Side-chain swaps in a nanobody against a bacterial Dabb family protein

The target is a bacterial Dabb family protein: MFTHVVLFWLKPGTPESARLALESDCTNLLGQIPGLKLISVGRPAMTPRDVVDNSYDIGLCTAFESSEGHDVYQKHPLHLDFISRNKAHWDRVRVVDFK

The starting nanobody, with residues numbered sequentially along each chain: QWQLVESGGGLVQAGGSLRLSCTASGFPIGEEVMGWYRQTAGNEREWVAFIDDDGIIWYADSVKGRFTISRDNAKNTVYLQMNSLKPEDTAVYYCAAVELGPEFKIHWGQGTPVTVSS

Every structure here is computed, and every verdict on binding is a prediction from a modelled interface, not a measurement.

Step 1. Three CDR2 swaps come together: D to S at position 52, D to N at 53 and D to I at 54. D52 rests against the target's K75, while D53 and D54 form salt bridges to it. The variant's predicted engagement with the target likely fades, and the starting design remains the incumbent. No reliable pose emerges. Stripping negative charge from around the lysine is a plausible cause, though no single swap can be blamed.

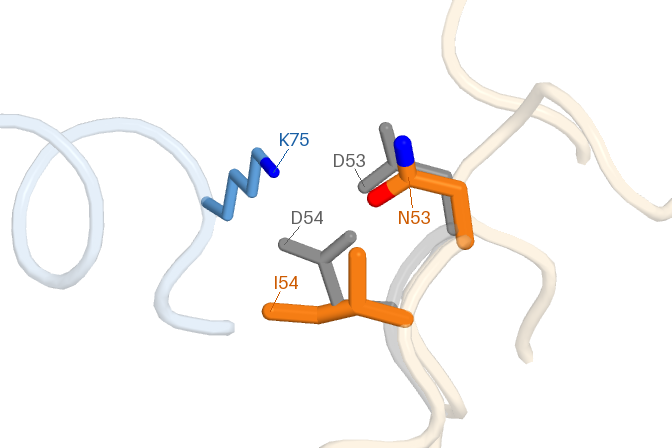
The swaps D to N at 53 and D to I at 54, overlaid on the earlier pose near K75, with old side chains gray, new ones orange and target residues blue. Throughout, dashed lines are the polar contacts of just the one model drawn; the discussion ignores those that don't recur across predictions.

Step 2. P to A at position 28 changes a CDR1 residue with no lasting target contact. Predicted affinity probably stays level with the incumbent's, and the swap is not kept. The alanine also stays off the target, which may explain the indifference, although a backbone hydrogen bond to target K87 passes from the nanobody's E103 to F104.

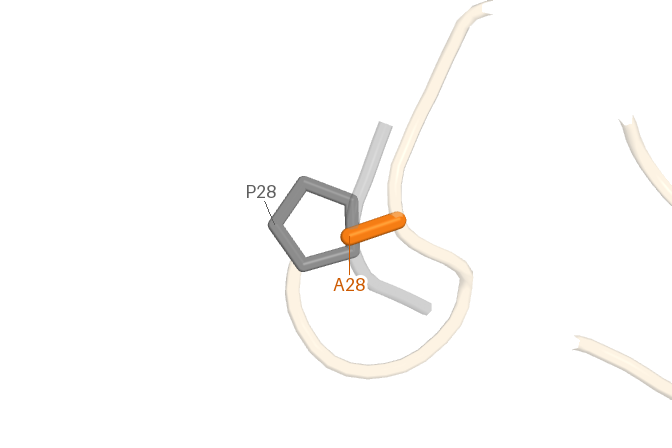
P to A at position 28, with no target residue near enough to draw.

Step 3. W to K at position 58 replaces a CDR2 ring lying against target K75, H76 and P77. Computed affinity for the target decreases, so the swap is dropped. The variant cannot be placed with confidence. Lysine probably lacks the flat face this patch suits, and it brings a positive charge close to the target's own lysine.

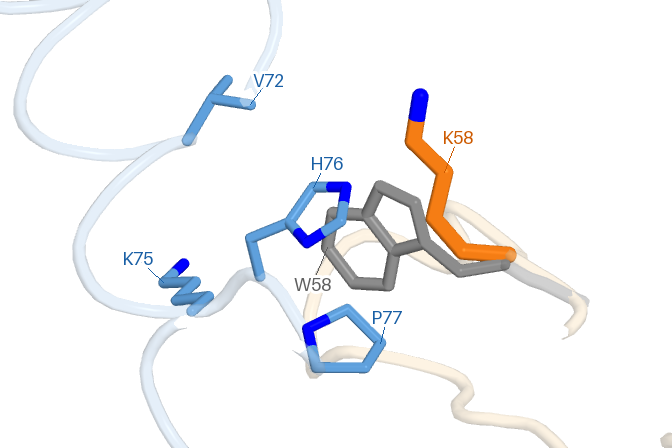
W to K at position 58, overlaid on the earlier pose beside target V72, K75, H76 and P77.

Step 4. V to I at position 33 in CDR1 comes with D to E at 53 and W to F at 58. All the old residues touch target K75, D53 through a salt bridge, and W58 also covers H76 and P77. Modelled engagement likely intensifies, and this becomes the incumbent. I33 now reaches target L80 as well, E53 keeps the salt bridge, and F58 adds target V72. Elsewhere, the nanobody's D52 gains a salt bridge to K75, F104 picks up target S84 and K87, and E103 loses its backbone hydrogen bond. A snugger overall fit seems likely, but the credit cannot be divided among the swaps.

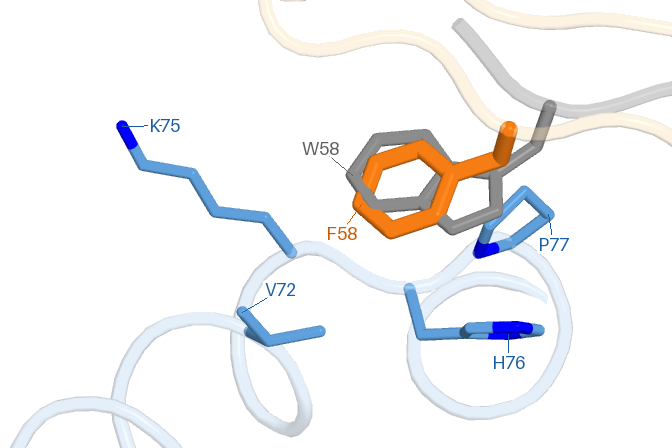
W to F at position 58, with target V72, K75, H76 and P77.

Step 5. F to S at position 104 alters the CDR3 residue lying across target L80, I83, S84 and K87. Predicted affinity probably sinks far below the incumbent's, so F104 stays. There is no trustworthy pose to inspect. Those target residues line one face of a helix, and a small polar serine presumably leaves its greasy surface uncovered.

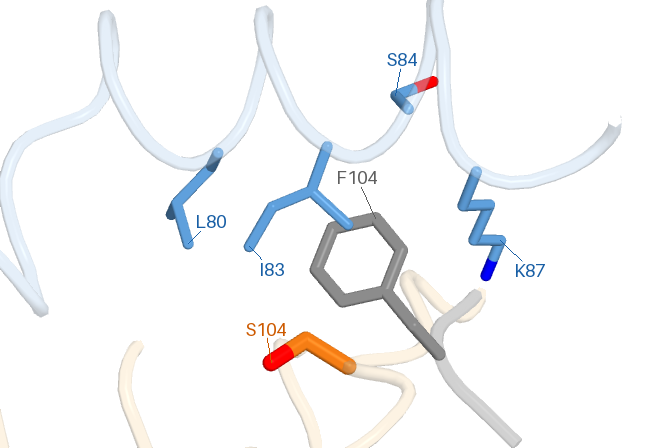
F to S at position 104, with target L80, I83, S84 and K87.

Step 6. I to M at position 106 changes a CDR3 residue that only grazes target S84. Expected affinity decreases, and the isoleucine is retained. The model settles on no clear arrangement, and so slight a contact does little to explain the loss.

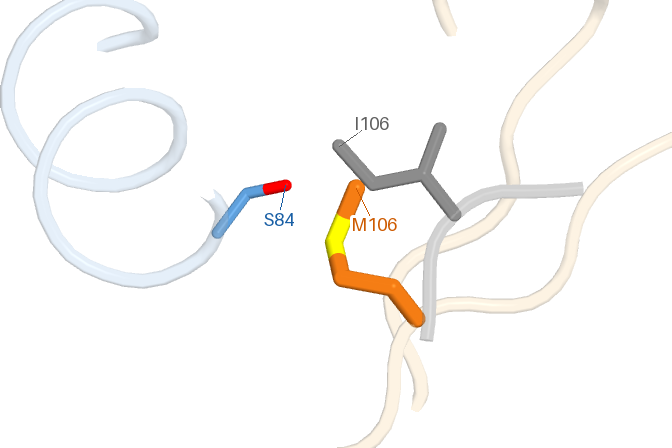
I to M at position 106, with target S84.

Step 7. The swaps are I to L at position 33, E to G at 53 and F to V at 58. I33 touches target K75 and L80, E53 pairs with K75, and F58 covers V72, K75, H76 and P77. Predicted engagement likely fades sharply, and none is kept. No convincing complex forms in the model. Losing a charge and an aromatic face together could account for this, with the leucine's part unknown.

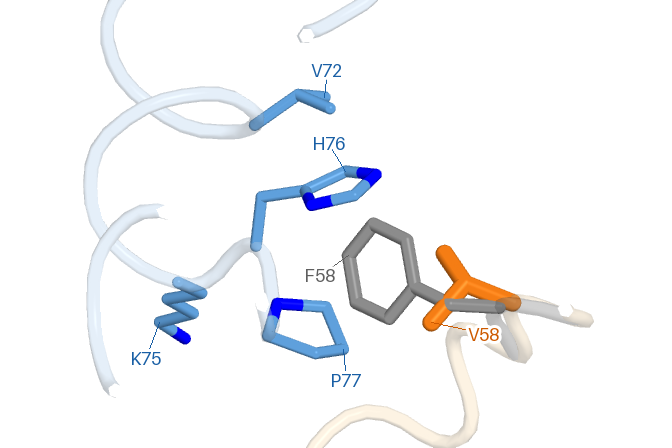
F to V at position 58, overlaid on the earlier pose beside target V72, K75, H76 and P77.

Step 8. V to L at position 98 lengthens a CDR3 side chain that sits against target L80. Computed affinity probably falls far below the incumbent's, so valine stays. The variant's placement is uncertain. Both residues are hydrophobic, so shape is the likelier issue: there may be no room for the extra carbon.

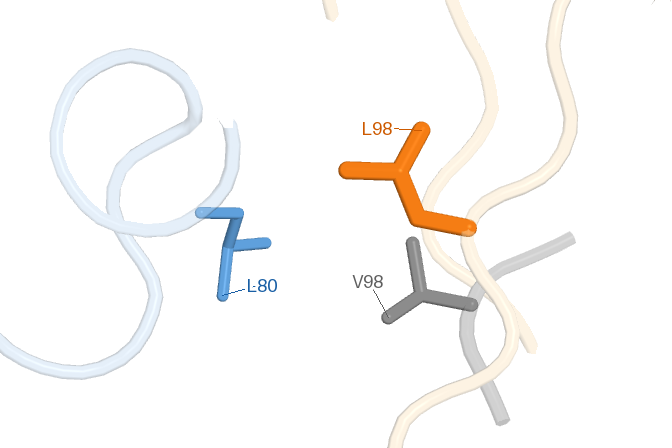
V to L at position 98, with target L80.

Step 9. E to F at position 53 is combined with F to I at 58 and F to Y at 104. The old residues hold, respectively, target K75, the patch around P77, and the helix face from L80 to K87. Predicted affinity decreases, and the incumbent stands. The nanobody docks differently, with F53 on target R85, I58 on P77, L80 and D81, and Y104 on Q32, P34 and L78. Together the swaps appear to trade the original fit for a poorer one.

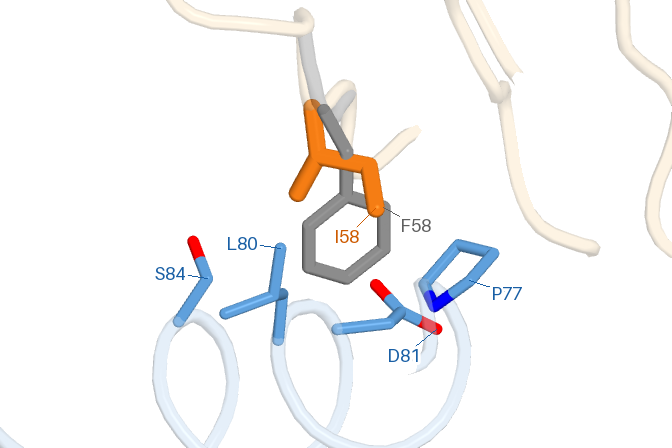
F to I at position 58, with the old binder overlaid on the new pose beside target P77, L80, D81 and S84.

Step 10. G to S at position 30 adds a small side chain at a CDR1 site with no consistent target contact. Modelled engagement likely remains steady, and the glycine is carried forward. Serine finds no partner on the target either, so this part of the loop seems to matter little to the interface.

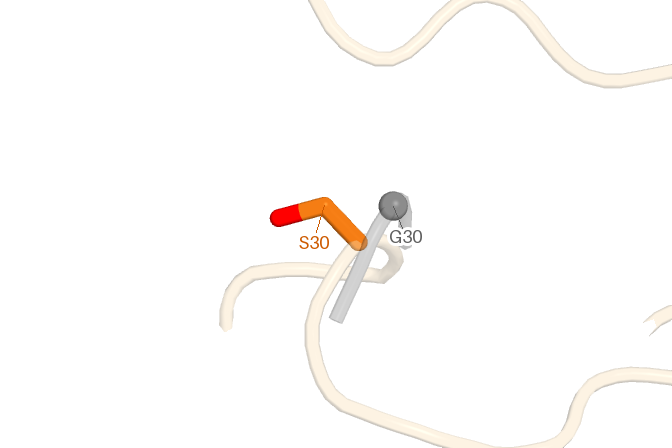
G to S at position 30, with no target residue within drawing range.

Step 11. D to E at position 52 extends the CDR2 acid that leans on target K75 and forms a salt bridge with it. Expected affinity probably sinks far below the incumbent's, and the swap is discarded. No dependable pose results. Since the charge is unchanged, the added length is the likely trouble, perhaps through crowding beside the lysine.

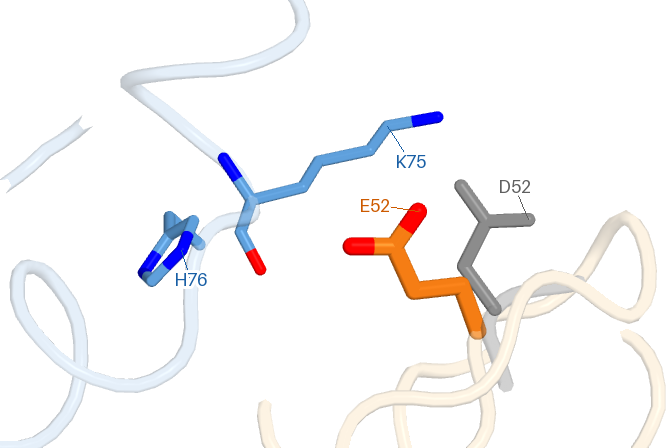
D to E at position 52, with target K75 and H76.

Step 12. E to W at position 103 replaces a CDR3 residue that just brushes target K87. Computed affinity decreases steeply, so E103 remains. The model cannot seat the variant securely, and the old contact hardly explains so large an effect. The bulky indole may disturb the loop that presents F104, or the acid may offer useful longer-range attraction to the lysine.

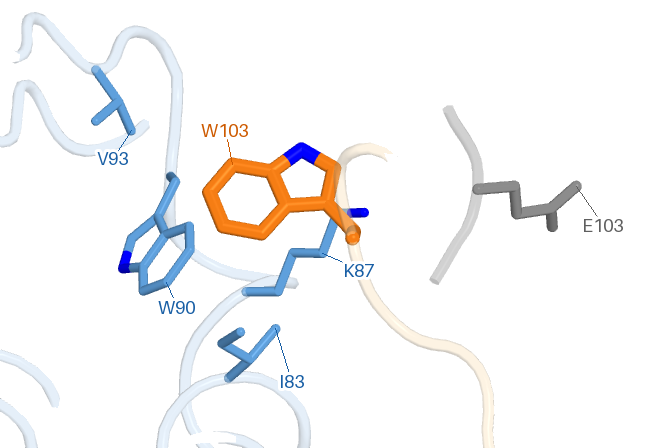
E to W at position 103, overlaid on the earlier pose beside target I83, K87, W90 and V93.

Step 13. F to Y at position 104, this time alone, adds a hydroxyl to the ring covering target L80, I83, S84 and K87. Predicted engagement likely weakens greatly, and phenylalanine is kept. No clear pose shows the new contacts, but the hydroxyl may clash or be buried without a partner. Taken with the serine result, this suggests a site that wants a wholly nonpolar ring.

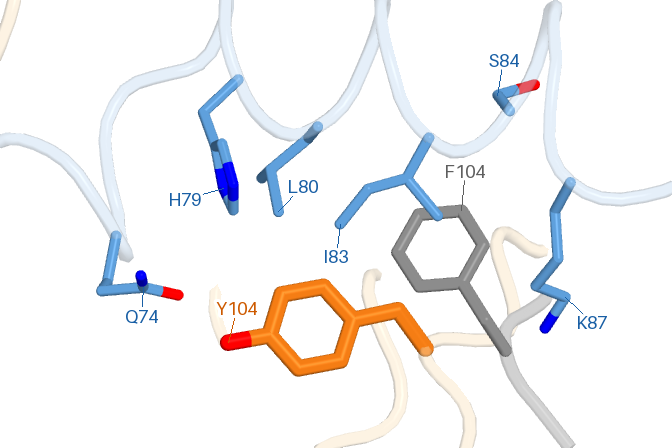
F to Y at position 104, with target Q74, H79, L80, I83, S84 and K87.

Step 14. CDR2 receives F to W at position 50, D to G at 52 and F to Y at 58. F50 rests on target P77, D52 pairs with K75, and F58 spans V72, K75, H76 and P77. Modelled affinity probably drops far below the incumbent's, and all three are set aside. The docking is unresolved. Larger rings may crowd the target's proline, and glycine may loosen the loop, but these effects cannot be separated.

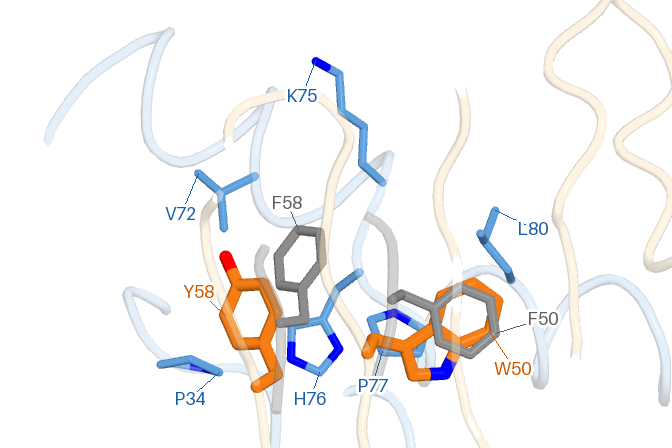
F to Y at position 58 and F to W at 50, with target P34, V72, K75, H76, P77 and L80.

Step 15. E to Q at position 99 neutralizes a CDR3 residue that has no persistent contact with the target. Predicted affinity increases, and the variant becomes the incumbent. Q99 has no such contact either, so the interface does not explain the gain. Removing the charge might favor a useful loop conformation.

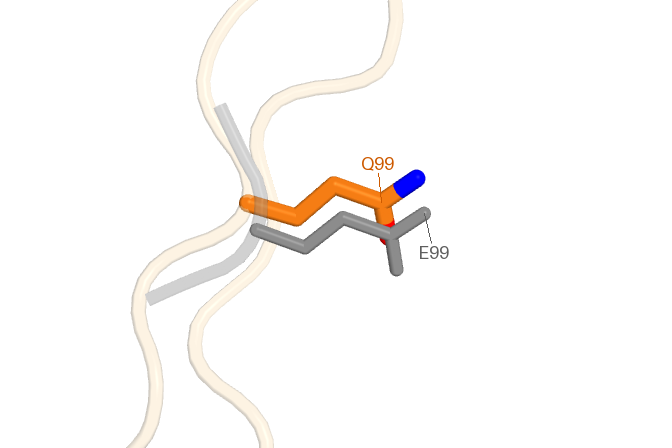
E to Q at position 99, with no target residue close enough to show.

Step 16. I to M at position 106 is now made in the Q99 background, where the isoleucine lightly touches target L80 and S84. Computed engagement likely fades, and I106 stays. Methionine keeps only a glancing contact with S84. With the same result in both backgrounds, the stiffer, branched isoleucine may be helping to brace CDR3.

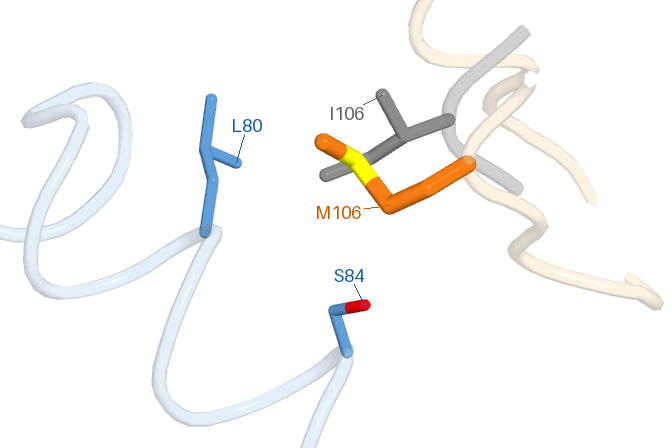
I to M at position 106, with target L80 and S84.

Step 17. D to T at position 52 puts a neutral, branched residue in place of the acid that both packs against target K75 and pairs with its charge. Predicted affinity probably rises above the incumbent's, and the swap is kept. T52 still lies against the lysine, without the salt bridge. With the nanobody's E53 and D54 supplying charge, a compact fit may matter more here, which would also explain the result with the longer glutamate.

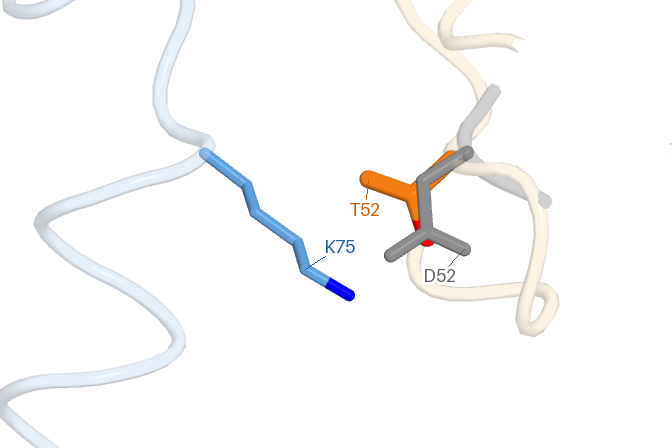
D to T at position 52, with target K75.

The best design overall is this last incumbent: QWQLVESGGGLVQAGGSLRLSCTASGFPIGEEIMGWYRQTAGNEREWVAFITEDGIIFYADSVKGRFTISRDNAKNTVYLQMNSLKPEDTAVYYCAAVQLGPEFKIHWGQGTPVTVSS

It carries V to I at position 33, D to T at 52, D to E at 53, W to F at 58 and E to Q at 99. It is predicted to bind far better than the starting nanobody, with moderate confidence in the modelled interface.

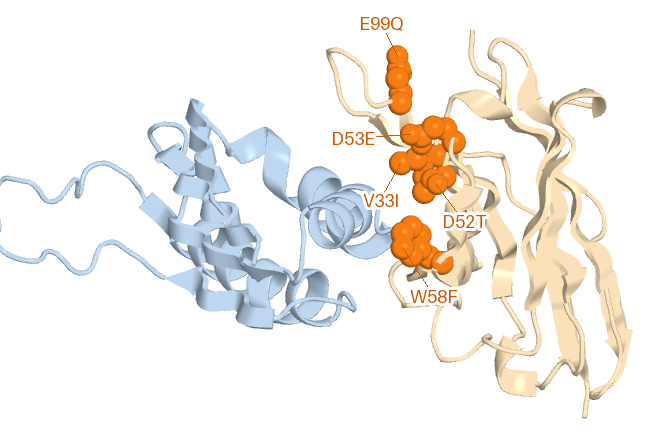
The final complex, with the target pale blue, the nanobody pale orange and side chains that differ from the start as orange spheres.

The predictions favor a binder that surrounds the target's K75 and lays closely fitted hydrophobic side chains along the helical surface from V72 to K87. Around that lysine, they favor acids at nanobody positions 53 and 54, a compact threonine at 52 and a branched hydrophobe at 33. The target's P77 is met by the aromatic rings of W47, F50 and F58. Its L80 takes I33 and a small valine at 98, and the helix face running on to K87 prefers phenylalanine at 104. In the final model, framework Y37 hydrogen-bonds to target D81 and E44 forms a salt bridge with target R85, though neither they nor W47 are tested by a swap.

At the margins, the predictions prefer glutamine at nanobody position 99 and isoleucine at 106, and are indifferent to the small changes tried at 28 and 30. They disfavor removing the CDR2 acids all at once, lysine at 58, tryptophan at 103, and serine or tyrosine at 104. They also warn against assuming that a conservative swap is safe: one extra carbon at 52 or 98, or one hydroxyl at 104, brings a large loss in predicted binding.